A binder for this site on a LysR family transcriptional regulator from Pseudomonadota had to cover a largely polar surface, where an arginine-rich strand and loop lay beside helices bearing serines and glutamines. Such groups are well hydrated, and burying them is costly unless new partners replace the water.

Target sequence: MNYLTHLRTFLDVYRSQSFSRAAEHLGITQPAASLHVQALEALVGEPLFIRRARGVTATGAADELAQSVGAHIDELETTLASYRSPRMTSLNASSETTV

Starting binder sequence: SGPKEVTEAEFQEIKEEYAEKLAEKVSEEAAEAFDFFTENGDEDELEEVLKEMKRKGILDAAAFLDIAVEYAEKFEDSEAIDVLKNIIERVKAQ

All structures were computed, and every statement about binding came from a prediction for the modelled interface, not from a measurement.

Round 1 mutated binder glutamate 8 to lysine, phenylalanine 37 to tyrosine and asparagine 40 to lysine, and the variant was predicted to bind much more weakly than the start. Binder Glu8, in helix 1, had formed a salt bridge with target Arg51, while Asn40, in helix 2, had hydrogen-bonded to target Ser18 and Ser20. No reliable pose emerged, but added positive charge plausibly suited this arginine-rich site poorly. The start remained the working design.

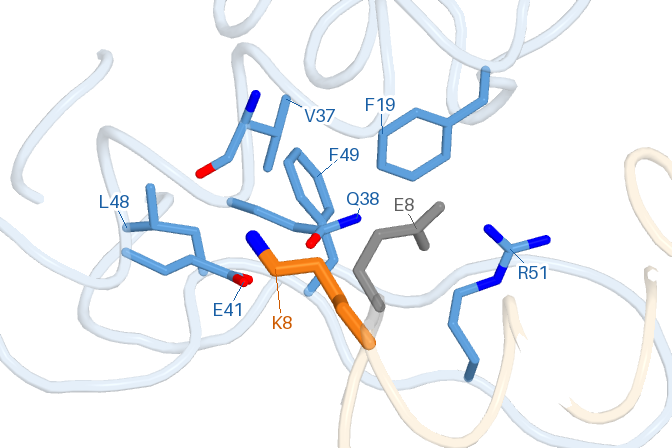
Glutamate 8 to lysine, overlaid on the earlier pose, with the old side chain gray, the new one orange and target residues, including Phe19, Gln38 and Arg51, blue. The close-ups each come from a single predicted structure, whose polar contacts are dashed; the text follows the consensus of the predictions, so the two can differ.

In round 2, mutating phenylalanine 11 to tyrosine, glutamine 12 to arginine and phenylalanine 75 to methionine gave a binder predicted to bind more weakly. The original side chains had rested against the target at Arg51, at Ser34, and at Arg52 and Ala53, respectively. The variant could not be placed with confidence, which left the cause unresolved, and it was dropped.

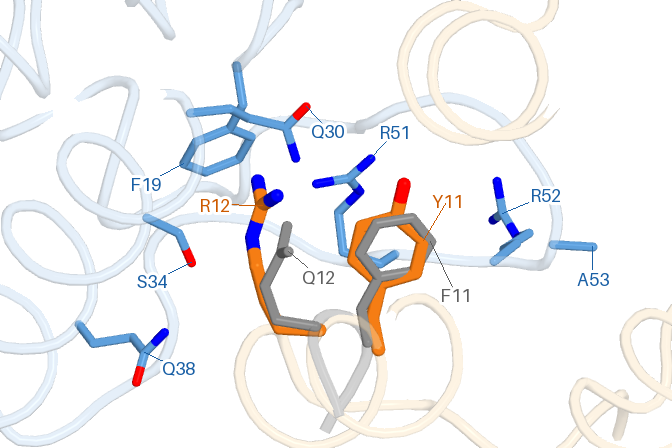
Glutamine 12 to arginine and phenylalanine 11 to tyrosine, overlaid on the earlier pose near target Ser34 and Arg51.

Round 3 changed binder glutamate 5 to aspartate, alanine 9 to glutamine and alanine 80 to valine, leaving predicted binding essentially unchanged. The shorter Asp5 preserved the salt bridge to target Arg52 but no longer lay against that residue. Binder Gln9 only grazed target Gln38, and Val80 made fuller contact with target Ala53 and Arg54. Small gains and losses may have cancelled, and the mutations were not kept.

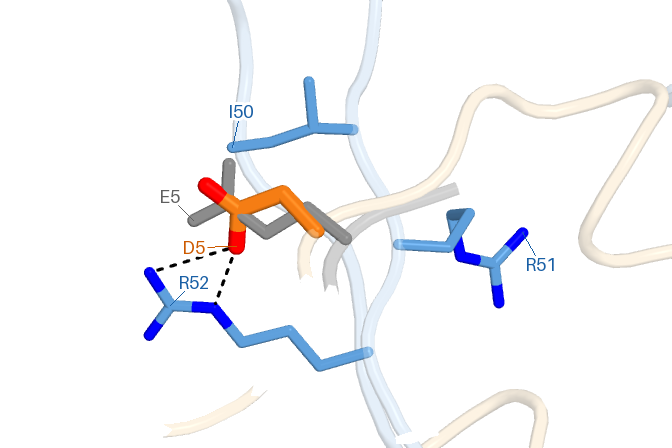
Glutamate 5 to aspartate beside target Ile50, Arg51 and Arg52.

With threonine 38 to leucine, glutamate 39 to serine and valine 83 to glutamine, the round 4 binder was predicted to bind more weakly. Binder Glu39 had paired with target Arg51 and hydrogen-bonded to target Gln30, and the Thr38 backbone had bonded to that of target Gly55. Removing the acid was a plausible cost, although the discarded variant gave no dependable structure to confirm it.

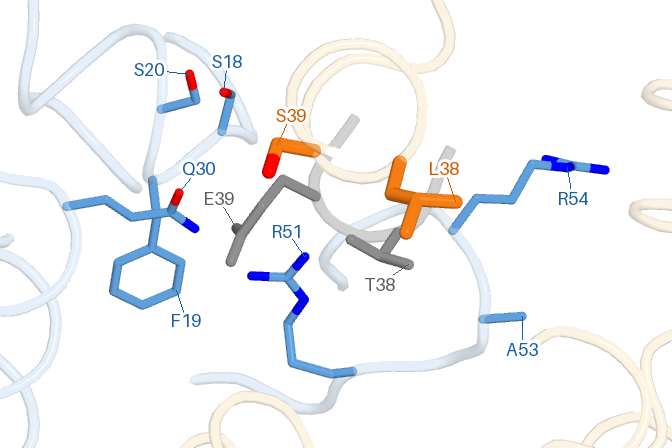
Glutamate 39 to serine and threonine 38 to leucine near target Ser20, Gln30 and Arg51.

Round 5 mutated binder glutamate 5 to leucine, glutamine 12 to glutamate and asparagine 40 to threonine; predicted binding was far weaker. Leucine could not reproduce the salt bridge to target Arg52, and threonine might not have reached the target serines as asparagine had. With the pose uncertain, both explanations were inferences. The working design stood.

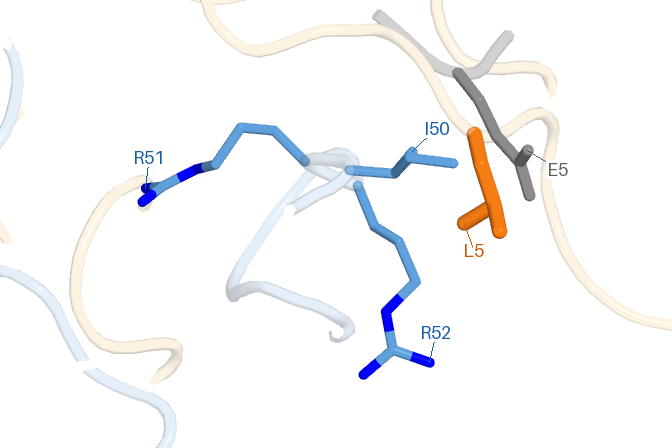
Glutamate 5 to leucine alongside target Ile50, Arg51 and Arg52.

The round 6 binder carried glutamate 8 to asparagine, tyrosine 71 to lysine and phenylalanine 75 to tyrosine, and it was predicted to bind much more weakly. These mutations removed the charge facing target Arg51 and the tyrosine that had hydrogen-bonded to the backbone of target Ala53. Either loss could have mattered, but no trustworthy pose was obtained, and nothing was retained.

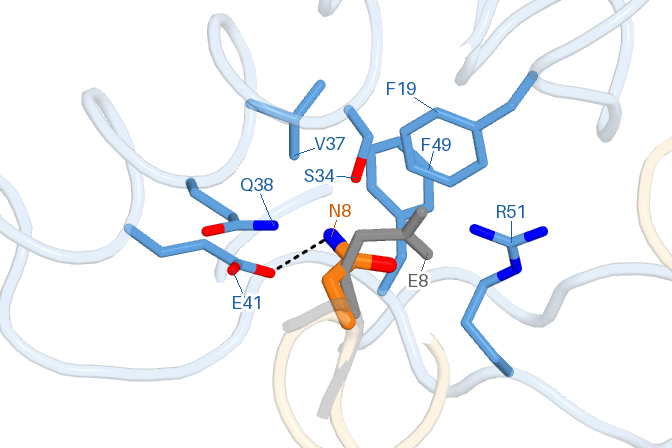
Glutamate 8 to asparagine among target Phe19, Ser34, Gln38 and Arg51.

Round 7 changed binder glutamate 39 to aspartate and asparagine 40 to glutamate, and the variant was predicted to bind more tightly. Asp39 kept the salt bridge to target Arg51 while exchanging its hydrogen bond with target Gln30 for one with Ser20. Binder Glu40 still bonded to target Ser18 and added a salt bridge to target Arg21. A short acid followed by a longer one apparently matched the spacing of these hydroxyls and charges, though neither was tested alone. Both mutations entered the working design.

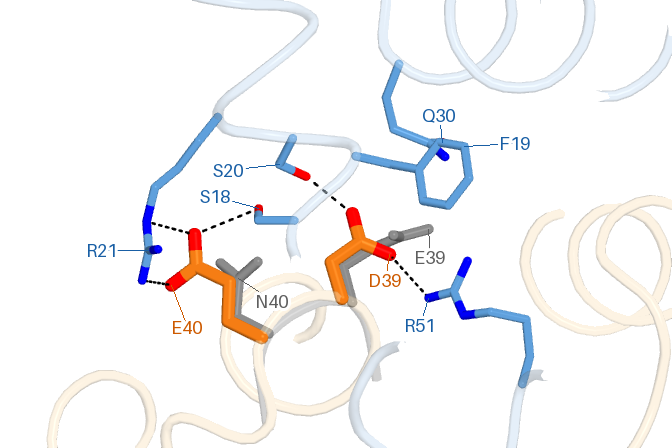
Glutamate 39 to aspartate and asparagine 40 to glutamate with target Ser18, Ser20, Arg21 and Arg51.

In round 8, glutamate 5 to glutamine and glutamate 79 to tryptophan produced a binder predicted to bind far more weakly than the updated working design. Gln5 stayed against target Ile50 but lost the pairing with target Arg52. Binder Glu79 had only skimmed target Arg54, and tryptophan found no consistent partner. The loss of acids near these arginines probably contributed, and the pair was rejected.

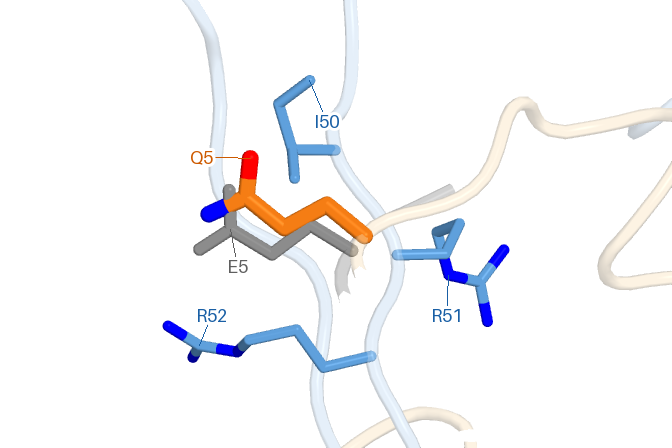
Glutamate 5 to glutamine next to target Ile50 and Arg52.

Round 9 combined binder glutamate 8 to leucine, phenylalanine 11 to leucine and glutamate 40 to glutamine, which greatly weakened predicted binding. The neutral replacements could not sustain the salt bridges to target Arg51 and Arg21, and the ring that had flanked Arg51 was gone. The complex was too uncertain to distinguish these effects, and the variant was set aside.

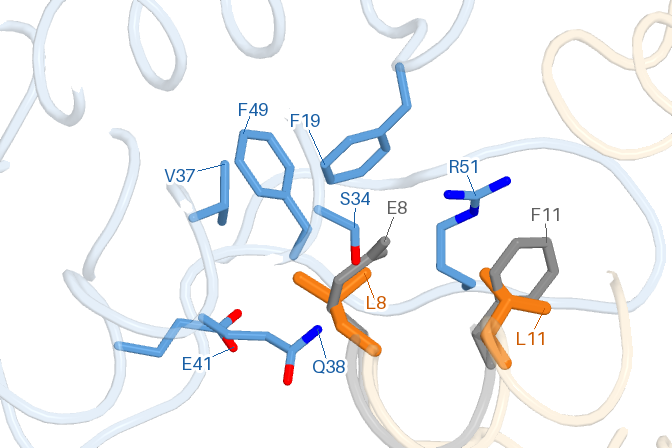
Glutamate 8 to leucine and phenylalanine 11 to leucine near target Phe19, Ser34 and Arg51.

Round 10 mutated binder glutamate 8 to aspartate, phenylalanine 37 to tyrosine and glutamate 43 to leucine, and the result was predicted to bind more weakly. Asp8 still paired with target Arg51, and Tyr37 gained a backbone hydrogen bond to target Arg54. However, Leu43 offered Arg54 only packing in place of a salt bridge, and binder Thr38 and Asp39 lost hydrogen bonds to the target. These losses seemed to outweigh the gains, and the working design was unchanged.

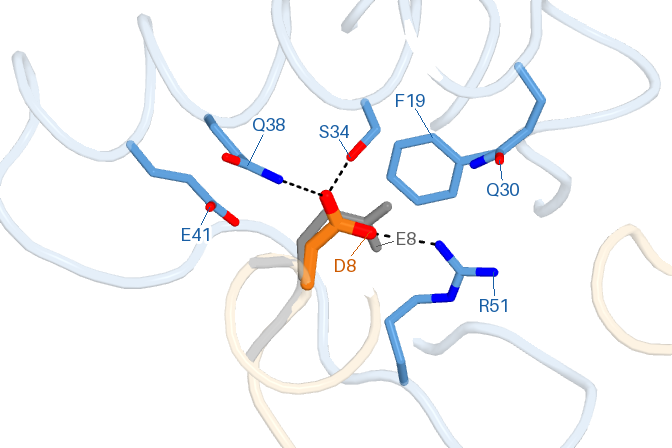
Glutamate 8 to aspartate with target Phe19, Ser34, Gln38 and Arg51.

After glutamate 5 to leucine and phenylalanine 11 to glutamate in round 11, the binder was predicted to bind much more weakly. Glu11 formed a salt bridge with target Arg51, but Leu5 merely brushed target Pro47 and Ile50. The binder shifted, breaking the main-chain hydrogen bond between its Val6 and target Arg51 and bringing its Glu40 near the like charge of target Glu24. A new ion pair evidently did not compensate, and neither mutation was kept.

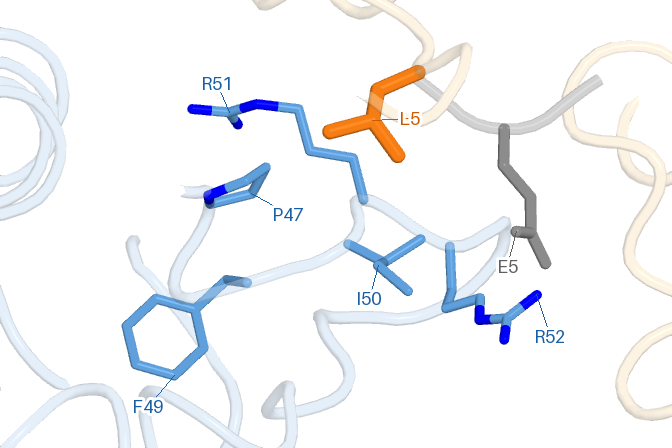
Glutamate 5 to leucine near target Pro47, Ile50 and Arg52.

Round 12 changed binder glutamate 8 to histidine, glutamate 45 to glutamine and aspartate 77 to glutamate, giving a variant predicted to bind more tightly. His8 gave up the salt bridge to target Arg51 but lay against that residue and hydrogen-bonded to it, while keeping contact with target Phe19 and Ser34. An imidazole offers both a flat face and polar nitrogens, which may have suited this mixed patch. The longer binder Glu77 made a hydrogen bond to the backbone of target Ala53, whereas Gln45 had no persistent target contact. All three were carried forward, with their individual effects unknown.

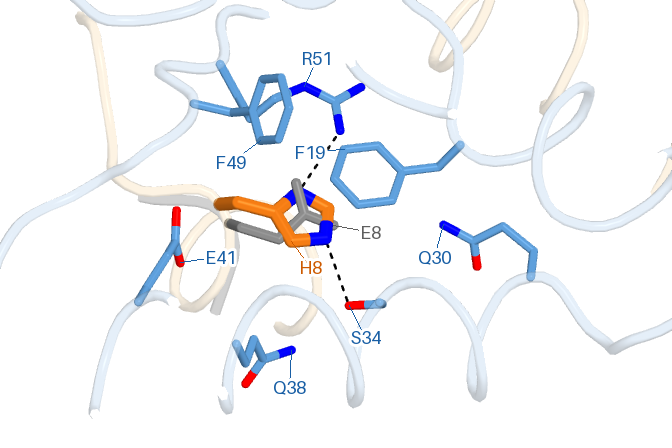
Glutamate 8 to histidine among target Phe19, Ser34, Phe49 and Arg51.

In round 13, binder threonine 38 to methionine and glutamate 77 to tryptophan made predicted binding far weaker. Met38 lacked the backbone hydrogen bonds that threonine had made to target Arg51 and Gly55. Trp77 leaned on target Ala53 and Arg54, but neither it nor binder Tyr71 bonded to the Ala53 backbone. The extra bulk may have disturbed the fit around this target loop, and the variant was dropped.

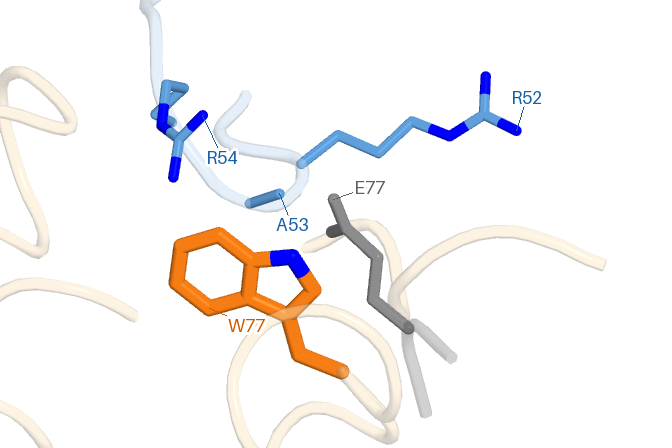
Glutamate 77 to tryptophan beside target Arg52, Ala53 and Arg54.

Round 14 paired binder glutamate 5 to tyrosine with phenylalanine 11 to glutamine, and the variant was predicted to bind much more weakly. It had neither the acid that engaged target Arg52 nor the ring beside target Arg51. Both losses were candidate causes, but the new contacts could not be reliably modelled. The working design was retained.

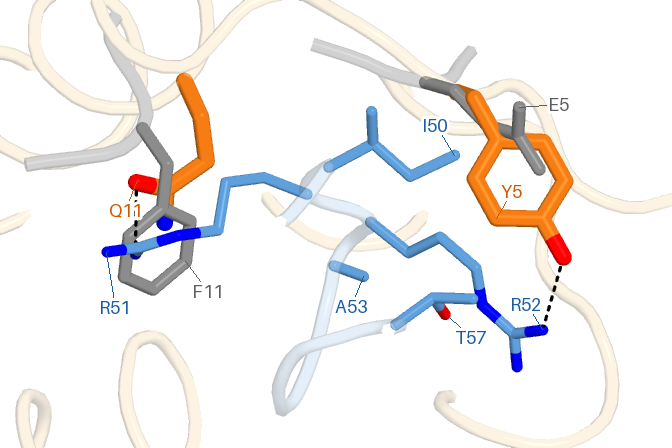
Glutamate 5 to tyrosine and phenylalanine 11 to glutamine along target Ile50, Arg51 and Arg52.

The round 15 mutations, binder phenylalanine 11 to glutamine, lysine 15 to asparagine and alanine 72 to valine, sharply weakened predicted binding. Besides removing the ring next to target Arg51, they shortened the side chain that had hydrogen-bonded to target Gln30 and enlarged one at the edge of target Ala53. No convincing pose showed which mattered, and none was adopted.

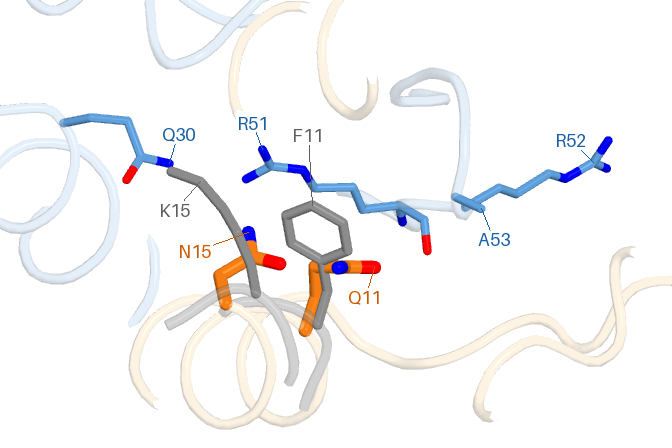
Phenylalanine 11 to glutamine and lysine 15 to asparagine near target Gln30 and Arg51.

Round 16 introduced phenylalanine 11 to valine, glutamate 16 to alanine and tyrosine 71 to lysine, and this binder was predicted to bind far more weakly. Glu16 had scarcely reached target Pro31, so the loss of aromatic contacts with target Arg51 and Ala53 seemed the likelier cause. The variant's placement was uncertain, and it was discarded.

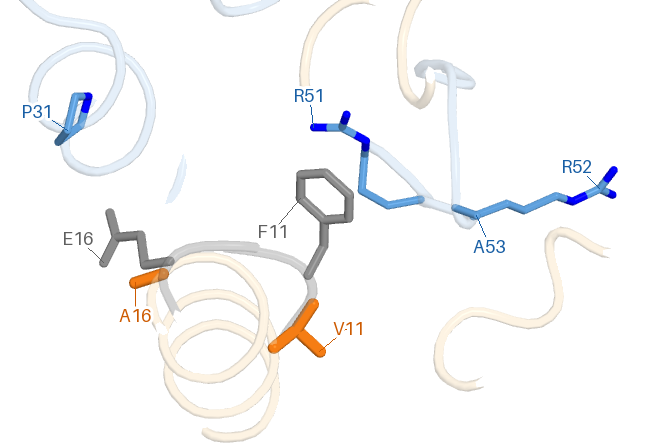
Phenylalanine 11 to valine and glutamate 16 to alanine, overlaid on the earlier pose near target Pro31 and Arg51.

Round 17 mutated only binder phenylalanine 37 to tryptophan, and the variant was predicted to bind more tightly. Both rings lay against target Arg54, but the larger, more electron-rich indole may have given the guanidinium group a better surface. Elsewhere, binder Phe36 came into contact with target Ser20, and binder Glu79 lost a salt bridge it had by then formed with Arg54. The gain was attributable to this one mutation, which joined the working design.

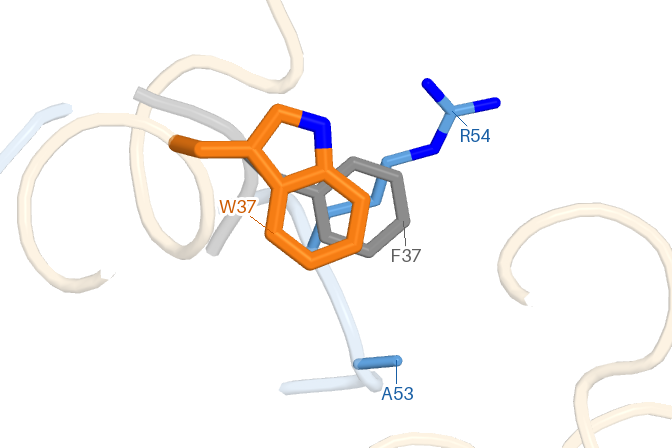
Phenylalanine 37 to tryptophan beside target Ala53 and Arg54.

In round 18, alanine 9 to isoleucine, phenylalanine 36 to leucine and alanine 72 to valine yielded a binder predicted to bind much more weakly. Ile9 met target Gln38 as alanine had, and Val72 stayed marginal, but Leu36 lost contact with target Ser20. Binder Gln12 and Lys15 also gave up interactions with target Ser34 and Gln30, respectively, suggesting that helix 1 was less well seated. The mutations were rejected.

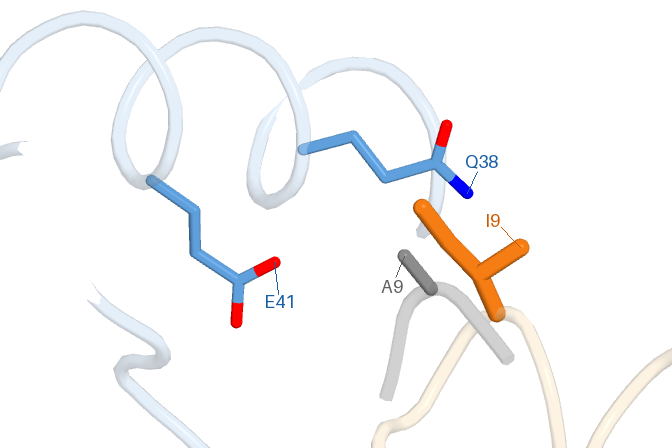
Alanine 9 to isoleucine next to target Gln38 and Glu41.

Round 19 changed binder phenylalanine 11 to tyrosine and glutamine 12 to asparagine, and predicted binding was much weaker. Tyr11 remained against target Arg51 and added a hydrogen bond to it. The shorter Asn12, however, lost the hydrogen bond that glutamine had made to target Gln30, and binder Lys15 lost its own. Reduced reach was a plausible cause, though a penalty from tyrosine could not be excluded. Neither mutation was kept.

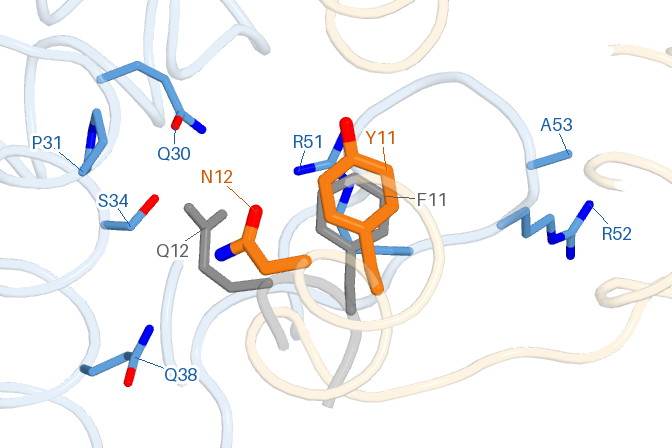
Glutamine 12 to asparagine and phenylalanine 11 to tyrosine with target Gln30, Ser34 and Arg51.

The best design overall was that of round 17, which differed from the start in carrying His8, Trp37, Asp39, Glu40, Gln45 and Glu77. It had a confidently modelled interface and was predicted to bind far more tightly than the starting binder.

Final binder sequence: SGPKEVTHAEFQEIKEEYAEKLAEKVSEEAAEAFDFWTDEGDEDQLEEVLKEMKRKGILDAAAFLDIAVEYAEKFEESEAIDVLKNIIERVKAQ

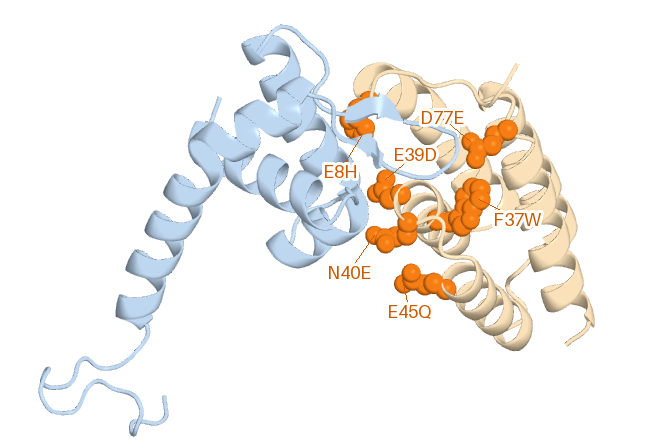
The whole final complex, with the target pale blue, the binder pale orange and the side chains that differ from the start as orange spheres.

Taken together, the predictions favored a binder that met the target's arginines with both rings and acids. Target Arg51 was surrounded by binder His8, Phe11 and Asp39, and target Arg54 by binder Trp37 and Glu43. The short acid at binder position 39 and the longer one at 40 also served target Ser18, Ser20 and Arg21. An acid was preferred at binder position 5, near target Arg52, although the final model showed packing there without a salt bridge. Long polar side chains at binder positions 12 and 15 reached target Gln30, binder Tyr71 and Glu77 bonded to the target Ala53 backbone, and binder Val6 and Thr38 supplied main-chain hydrogen bonds.

The predictions disfavored binders that added positive charge at the interface, removed the acids at positions 5, 39, 40 or 43, replaced Phe11 or Tyr71, or put bulkier hydrophobic residues at position 38. Apart from the preference for tryptophan over phenylalanine at position 37, these trends all rested on mutations made in combination.